Single substitutions in an antibody Fv against DNA polymerase III subunit psi

The binder covered a mostly helical surface of DNA polymerase III subunit psi from Bacteroidota, where a hydrophobic patch around a tryptophan lay beside lysine, arginine and glutamate side chains. All structures and binding effects described here, however plausible, were computed and not measured.

Target sequence, possibly one domain of the protein: MNTLDIQNPEQLFQSQKVFGSIALDNTFQTKVRVLVLHETATDLSEEDRGLAEKILGAAKVSTQEFLILNVFQESLSVHQAIQLYQPEVILVFSESKYTLGKNMSLPLFEILEIGGAKILRSVPLSVLPAHKNEREVLWKRLQTLFNLK

Starting Fv: VH: DVQLQESGPSLVKPSQTLSLTCSVTGDSIYLYVNSWIRKFPGNRLEYMGYVDYFGAIAYNPSLKSRISITRDTSKNQYYLDLNSVTTEDTATYYCANNQLAYWGQGTLVTVSA VL: DIVLTQSPATLSVTPGNSVSLSCRASQSVGYYLHWYQQKSHESPRLLIKFISESLSGIPSRFSGSGSGTDFTLSINSVETEDFGMYFCQQSYGEPETFGGGTKLEIK

Computed backbone of the complex, before any changes:
């Protein structure tokens, strides 16, 4: 099965270090433990990327274990993300009026299980610095997701 | 269970920096919001600021140019630095965490010439 | 800053009677309103969090109620160990703020 979007193959080579066009016995699978999705019109700011890294670091997720993807205007569905990356956890940082994928409406701060992955939606990364109570709810959910207690 | 203990000077001269340490046992400070609160003569409580589990900080605007809160999770300690103190900073200083469920015993700091 | 106004400033009561302590916020704080007791020479003790949630070990005679901007701590059948200062605190806005306190005293 092709685990990658091939519309831009040069980007595939840069982000995933794919060796050639023929898969070698699972050598080029793009499994990640934690998938982080955001939907800003531009790439994450340095501040927001830094915050995402601090959040995952607090949850004991190493830099090798996660991938951050921008899903703005790209209709990468939760189902497609699960098929492509086989994550254990998907963290979604989006406004409440946005749905990931074409038919997905994610409740805020509720842990859902879809296709073997646990999914949690938070407010956008840019909102968290000024919103202490949302950071605390997020932290309680992360403790559950990652068994930090 | 969780215990917090403040340490530092009890007397500080005006214009100096007040530095306090909160030592925590029974749980990791990593898991909680770590706060500093002070109580002035006359029973007025002031929330000074915090450092949280993501490393985010927030300071009371009345102190923003003078206050620094930091932590060292390997020592399970967090710290208060308050610069340029005056006699109006005389207060009992408390460290607290876990939504202010756990408090240290408090340390009286007097600012006097 | 969100101002919390506690009333009365002092409440004199005979043990065995019931009392209510008021806390009024200058704007809505949702349910991010908490109550503390502080006796002489002691640290504050969290009694009630989120308006009405009692902490483990807090006597059942303490209860909290209210919404929006108006909140009440109730003490049914006050006991001699209950005398001291009571503070409300909001964690909705930054900075977090405390009320000025109510002193609960005998008679």
């Amino acid at each position: 099965m092709n685990t990658l979007d091939i519309q831009n193959p040069e980007q595939l080579f840069q982000s995933q270090k794919v060796f050639g066009s023929i898969a070698l016995d699972n050598t080029f699978q793009t499994k990640v433990r934690v998938l982080v999705l955001h939907e800003t019109a531009t790439d994450l700011s340095e501040e927001d990327r830094g915050l995402a890294e601090k959040i995952l670091g607090a949850a004991k997720v190493s830099t090798q274990e996660f991938l951050i993807l921008n899903v703005f205007q790209e209709s990468l569905s939760v189902h497609q993300a699960i098929q492509l990356y086989q994550p254990e956890v998907i963290l979604v940082f989006s406004e409440s009026k946005y749905t990931l994928g074409k038919n997905m409406s994610l409740p805020l701060f509720e842990i859902l299980e879809i296709g073997g992955a646990k999914i949690l939606r938070s407010v956008p990364l840019s909102v968290l610095p000024a919103h202490k109570n949302e950071r605390e709810v997020l932290w309680k959910r992360l403790q559950t997701l990652f068994n930090l207690k | 269970d969780v215990q917090l203990q403040e340490s530092g000077p009890s007397l500080v001269k005006p214009s100096q920096t007040l530095s306090l340490t909160c030592s925590v046992t029974g749980d990791s400070i990593y898991l909680y919001v770590n706060s500093w609160i002070r109580k002035f003569p006359g029973n007025r409580l002031e929330y000074m600021g915090y450092v949280d589990y993501f490393g985010a900080i927030a300071y009371n605007p009345s102190l923003k140019s003078r206050i620094s809160i930091t932590r060292d999770t390997s020592k399970n300690q967090y710290y208060l630095d308050l610069n340029s103190v005056t006699t109006e900073d005389t207060a009992t200083y408390y460290c607290a965490n876990n939504q202010l469920a756990y408090w240290g015993q408090g340390t009286l700091v007097t600012v006097s010439a | 800053d969100i101002v919390l106004t506690q009333s009365p400033a002092t409440l004199s009561v005979t043990p065995g009677n019931s009392v209510s302590l008021s806390c009024r916020a200058s704007q809505s704080v949702g349910y991010y309103l908490h109550w503390y007791q502080q006796k002489s020479h002691e640290s504050p003790r969290l009694l009630i969090k989120f308006i009405s949630e009692s902490l483990s070990g807090i006597p059942s005679r303490f209860s909290g109620s209210g919404s929006g901007t108006d909140f009440t701590l109730s003490i049914n059948s006050v006991e001699t160990e209950d005398f001291g200062m009571y503070f409300c605190q909001q964690s909705y806005g930054e900075p977090e703020t405390f009320g000025g306190g109510t002193k609960l005293e005998i008679k």

Numbering is sequential along each chain. Binder residues carry VH or VL, and residues without a chain label belong to the target.

At the start, VH F54 sat among I55, A58, R135, L138, W139 and L142. Other CDR-H2 residues surrounded R135, CDR-H1 reached W139, and VH Q99 hydrogen-bonded to E136. The light chain met K132 and N133. Each mutant was made from, and compared with, the best design so far.

1. VH Y30→M replaced a CDR-H1 tyrosine that lay against A58, K60 and W139. Predicted binding was greatly reduced, and the tyrosine stayed. Methionine reached only A58, suggesting that a narrow, flexible chain could not cover the surface spanned by the phenol group.

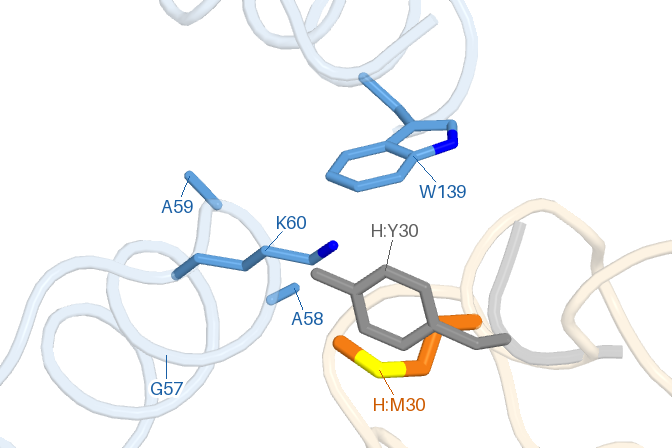
VH Y30→M near A58, K60 and W139, with the old side chain in gray, the new one in orange and target residues in blue. Only one of the repeated predictions is pictured each time, with dashes for its possible hydrogen bonds; the discussion ignores those that don't recur across predictions.

2. VL S91→Q altered a CDR-L3 residue whose backbone hydrogen-bonded to K132. The modelled interaction got weaker, so serine was retained. Glutamine only grazed K132 and the bond was gone, perhaps because the longer side chain displaced the backbone.

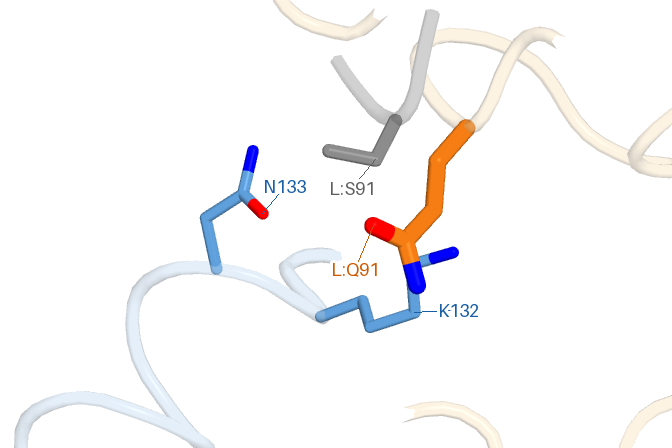
VL S91→Q beside target K132 and N133.

3. VL P95→I changed a CDR-L3 proline that had no lasting contact with the target. The substitution was expected to enhance affinity greatly and was carried forward. Isoleucine made no stable contact either, so direct contacts did not explain the gain. Removing proline's constraint may have let neighboring loop residues settle around K132.

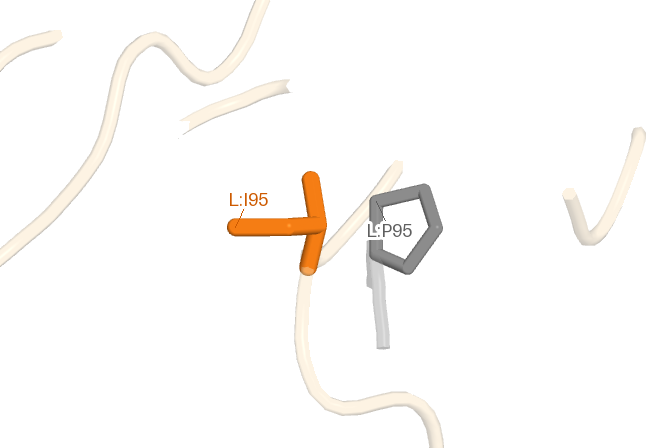
VL P95→I, with no target residue near enough to be drawn.

4. VH L31→D replaced a CDR-H1 leucine that rested on W139 and hydrogen-bonded to it through the backbone. This was predicted to impair binding and was dropped. Aspartate scarcely reached W139, the bond disappeared, and VH Y30 lost K60 and W139. A charge beside the hydrophobic patch probably disturbed the loop's placement.

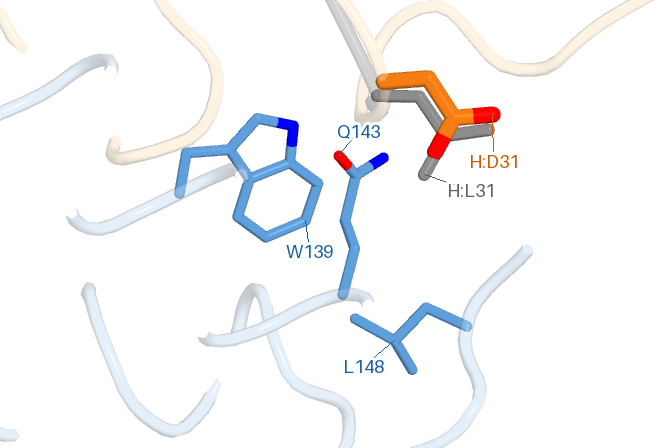
VH L31→D with target W139, Q143 and L148.

5. VL G93→E added a side chain where the CDR-L3 backbone hydrogen-bonded to K132. Predicted binding was essentially unchanged, and glycine remained. The backbone bond survived, apparently indifferent to this side chain. VH Y53 gained packing against E136 and VL E94 a hydrogen bond to the K132 backbone, without evident benefit.

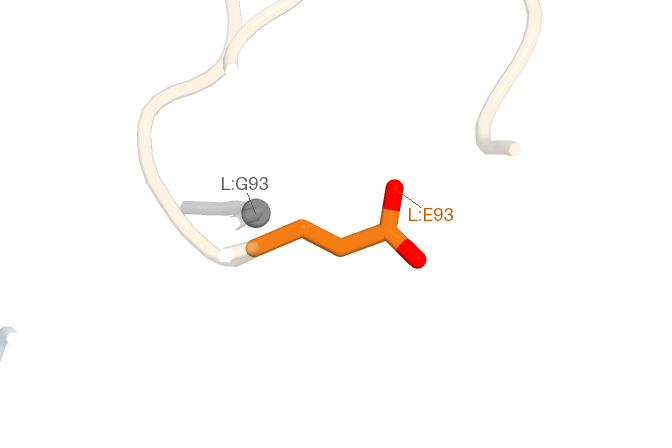
VL G93→E, with no target residue within drawing distance.

6. VH L31→S put a small polar residue in place of the leucine that packed against and hydrogen-bonded to W139. The modelled interaction got much weaker, and leucine stayed. Serine only brushed W139 and K149 and lacked the backbone bond. VH Y30 again lost K60 and W139, while VH Y53 came away from R135. As with aspartate, a polar side chain seemed to unsettle the loop and its neighbors.

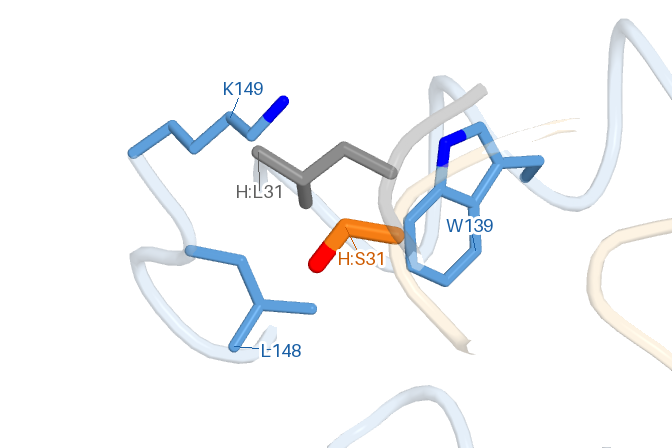
VH L31→S near target W139, L148 and K149.

7. VH Y50→Q removed a CDR-H2 tyrosine that hydrogen-bonded to R135. The mutant was expected to reduce affinity sharply and was discarded. The complex could not be modelled reliably, leaving its contacts unknown. Glutamine can form hydrogen bonds too, but may have lacked the reach and rigidity of the ring.

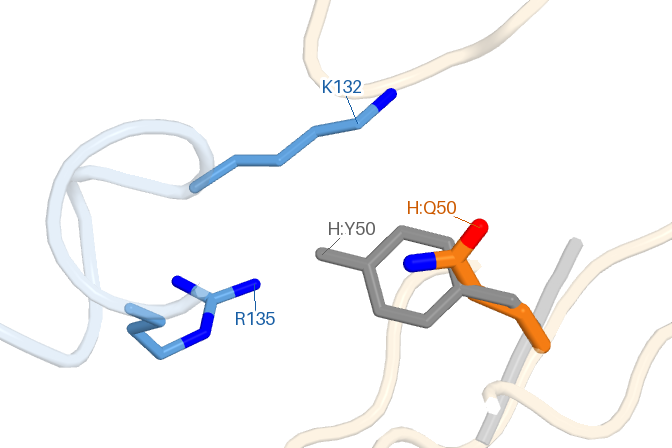
VH Y50→Q with target K132 and R135.

8. VH Y53→I exchanged a CDR-H2 tyrosine that lay on R135 and W139 and hydrogen-bonded to both the backbone and side chain of E136. Predicted binding was severely reduced, so tyrosine was kept. No dependable binding arrangement emerged. A short, branched side chain was plausibly a poor substitute for a flat ring against arginine and tryptophan.

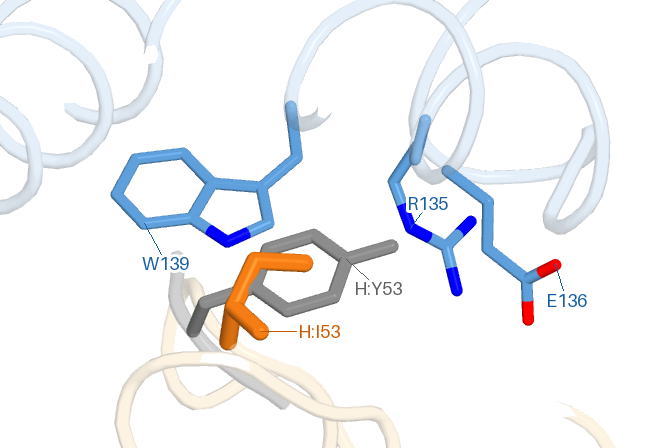
VH Y53→I beside target R135, E136 and W139.

9. VH Y30→F took the hydroxyl from the tyrosine, which now contacted K60 and W139. The modelled interaction got weaker, and the substitution was not adopted. Phenylalanine touched A58 and K60 but missed W139, while VH Y53 gained packing against E136. Both replacements at VH 30 had lost W139, so the hydroxyl may have helped extend or orient the side chain toward it.

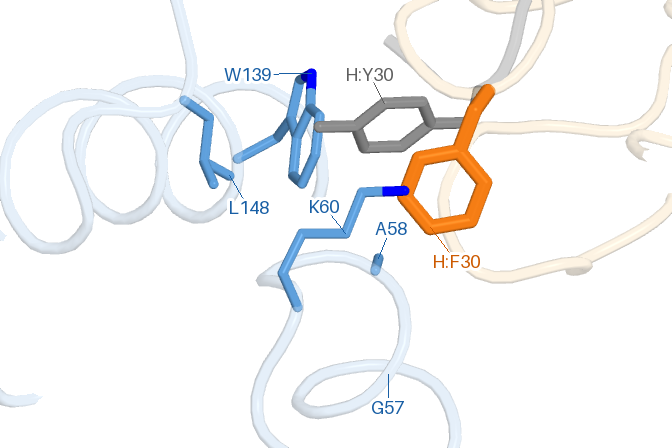
VH Y30→F among target A58, K60, W139 and L148.

10. VH D52→Y replaced the CDR-H2 aspartate that formed a salt bridge with R135. It was predicted to impair binding heavily, and aspartate stayed. The binder's placement was too uncertain to assign contacts. Loss of the arginine's charge partner, crowding by the ring, or both could have been responsible.

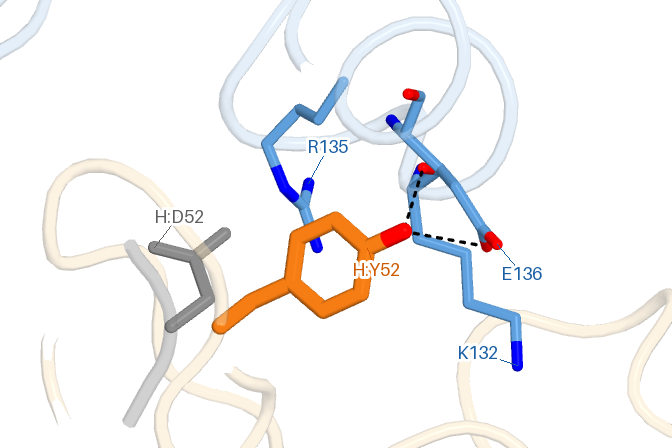
VH D52→Y with target K132, R135 and E136.

11. VH G55→E changed a CDR-H2 glycine with no persistent target contact. Predicted binding was improved, and this mutant became the best design so far. Glutamate lay against K54, extending the interface. Its negative charge probably suited the lysine, although no salt bridge was seen.

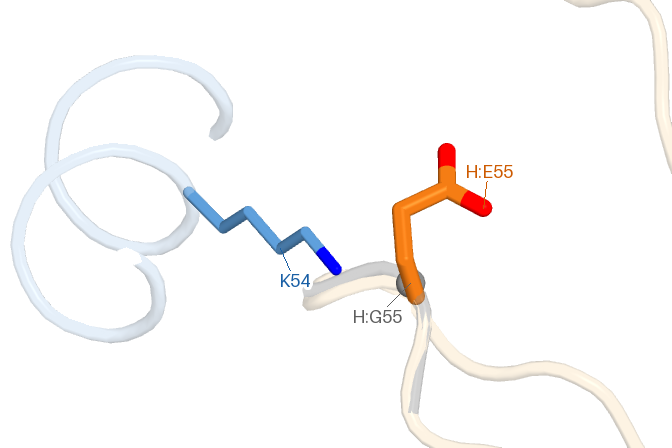
VH G55→E next to target K54.

12. VH Y32→V shortened a CDR-H1 residue that only skimmed K149. The modelled interaction stayed about as strong, and the substitution was left behind. Valine held no regular contact, while VH Y53 gained a hydrogen bond to E136 and VL E94 met A130. The ring at VH 32 appeared to contribute little.

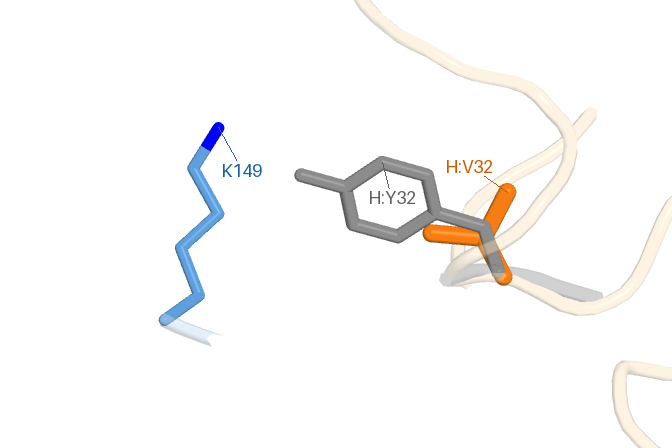
VH Y32→V near target K149.

13. VH Y50→I replaced the tyrosine that by then packed against K132 as well as hydrogen-bonding to R135. A large reduction in affinity was expected, so tyrosine remained. Isoleucine did not engage the target steadily, and new packing between VL E96 and K132 did not compensate. Together with the glutamine mutant, this suggested that neither polarity nor hydrophobicity alone could replace a long ring tipped with a hydroxyl.

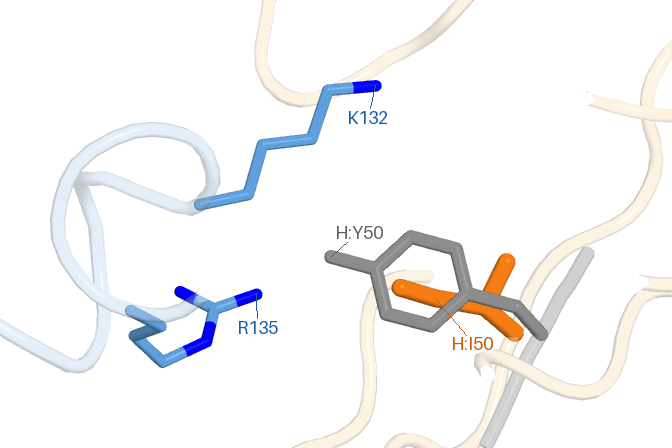
VH Y50→I beside target K132 and R135.

14. VH L31→G removed the side chain from the leucine that touched W139 and bonded to it through the backbone. Predicted binding was about the same, and leucine was retained. Glycine lost the packing but kept the hydrogen bond, which aspartate and serine had both lost. Backbone placement therefore seemed to matter more here than side-chain bulk.

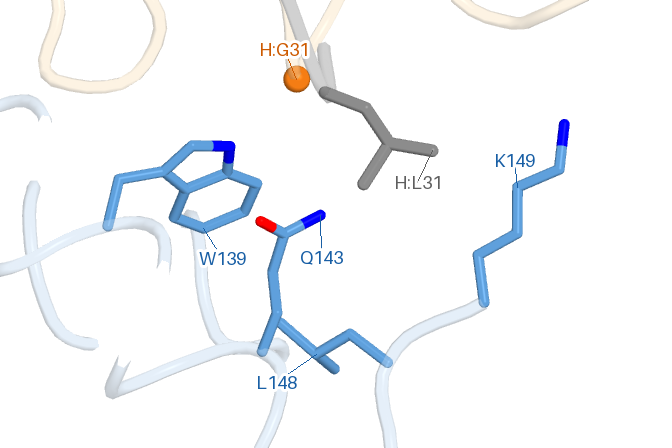
VH L31→G with target W139, Q143, L148 and K149.

15. VH Y53→L replaced the tyrosine resting on R135 and W139 and hydrogen-bonded to the E136 backbone. The modelled interaction got far weaker, and the mutant was set aside. Leucine kept only W139, and the binder shifted on the target. VH L31 now met Q143, VH V33 met K132 and VH N98 hydrogen-bonded to K140, but VH Y30 lost K60 and VH F54 lost A58 and L138. The ring at VH 53 probably helped seat VH F54 in the hydrophobic patch.

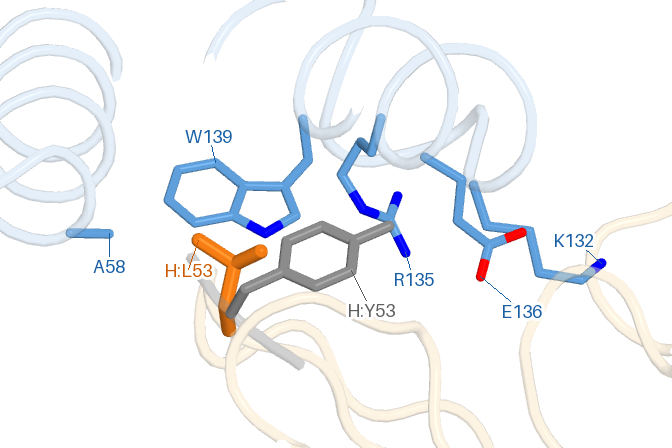
VH Y53→L among target A58, K132, R135, E136 and W139.

16. VH A56→I enlarged a CDR-H2 alanine that contacted R135. The substitution was predicted to improve binding and joined the best design so far. Isoleucine kept R135 and also reached L51, likely burying more nonpolar surface.

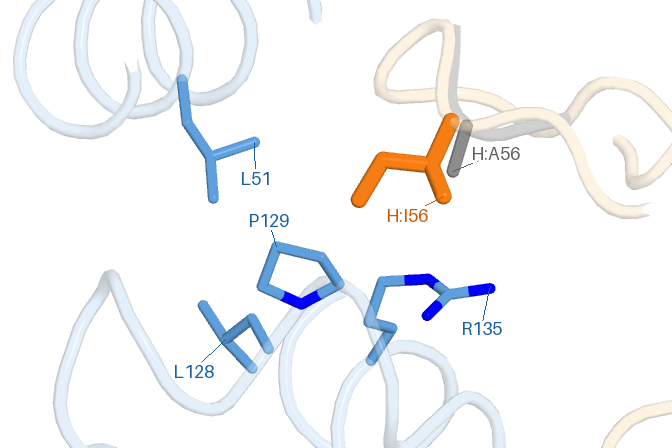
VH A56→I near target L51, L128, P129 and R135.

17. VH Y53→F removed the hydroxyl from the tyrosine that packed against R135 and W139 and hydrogen-bonded to the backbone and side chain of E136. Expected affinity hardly moved, and tyrosine stayed. Phenylalanine lay against all three residues without those bonds, and VL E94 lost its packing against K132. Set beside isoleucine and leucine, this pointed to the aromatic ring as the important feature.

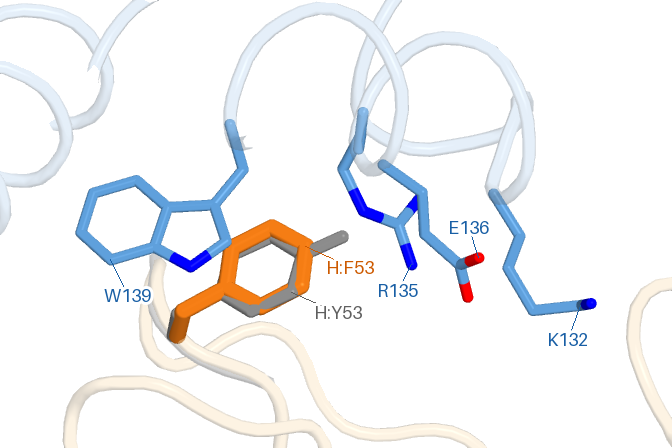
VH Y53→F with target K132, R135, E136 and W139.

The best design overall carried VL P95→I + VH G55→E + VH A56→I. Its predicted binding was greatly improved over the start, and its interface was modelled with confidence.

Final Fv: VH: DVQLQESGPSLVKPSQTLSLTCSVTGDSIYLYVNSWIRKFPGNRLEYMGYVDYFEIIAYNPSLKSRISITRDTSKNQYYLDLNSVTTEDTATYYCANNQLAYWGQGTLVTVSA VL: DIVLTQSPATLSVTPGNSVSLSCRASQSVGYYLHWYQQKSHESPRLLIKFISESLSGIPSRFSGSGSGTDFTLSINSVETEDFGMYFCQQSYGEIETFGGGTKLEIK

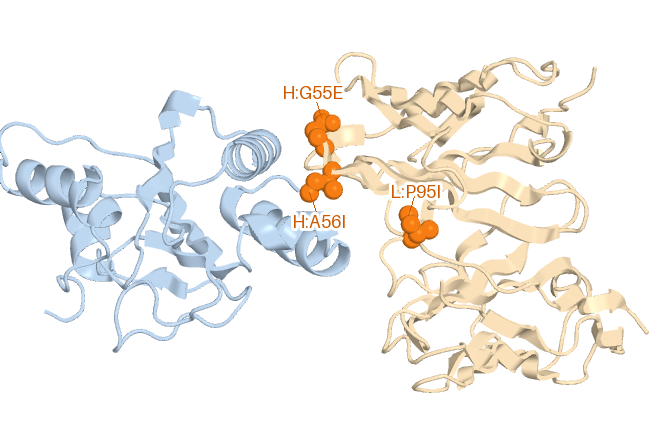
The whole final complex, with the target in pale blue, the binder in pale orange and side chains that differ from the start as orange spheres.

The predictions favored a binder centered on CDR-H2, with tyrosine at VH 50 and aspartate at VH 52 to engage R135, and an aromatic ring at VH 53 against R135 and W139. VH F54 occupied the hydrophobic patch, though it was never varied. At the rim, they favored glutamate at VH 55 beside K54 and the larger hydrophobic isoleucine at VH 56 beside L51. CDR-H1 fared best with tyrosine at VH 30 and a VH 31 backbone able to bond to W139.

In CDR-L3, isoleucine was preferred to proline at VL 95. The final loop held K132 through the backbones of VL S91 and VL G93 and a salt bridge from VL E96, while VL E94 paired with R135. The predictions argued against nonaromatic replacements at VH 30, 50 or 53, loss of the VH Y30 hydroxyl, a bulky neutral residue at VH 52, small polar or acidic side chains at VH 31, and glutamine at VL 91.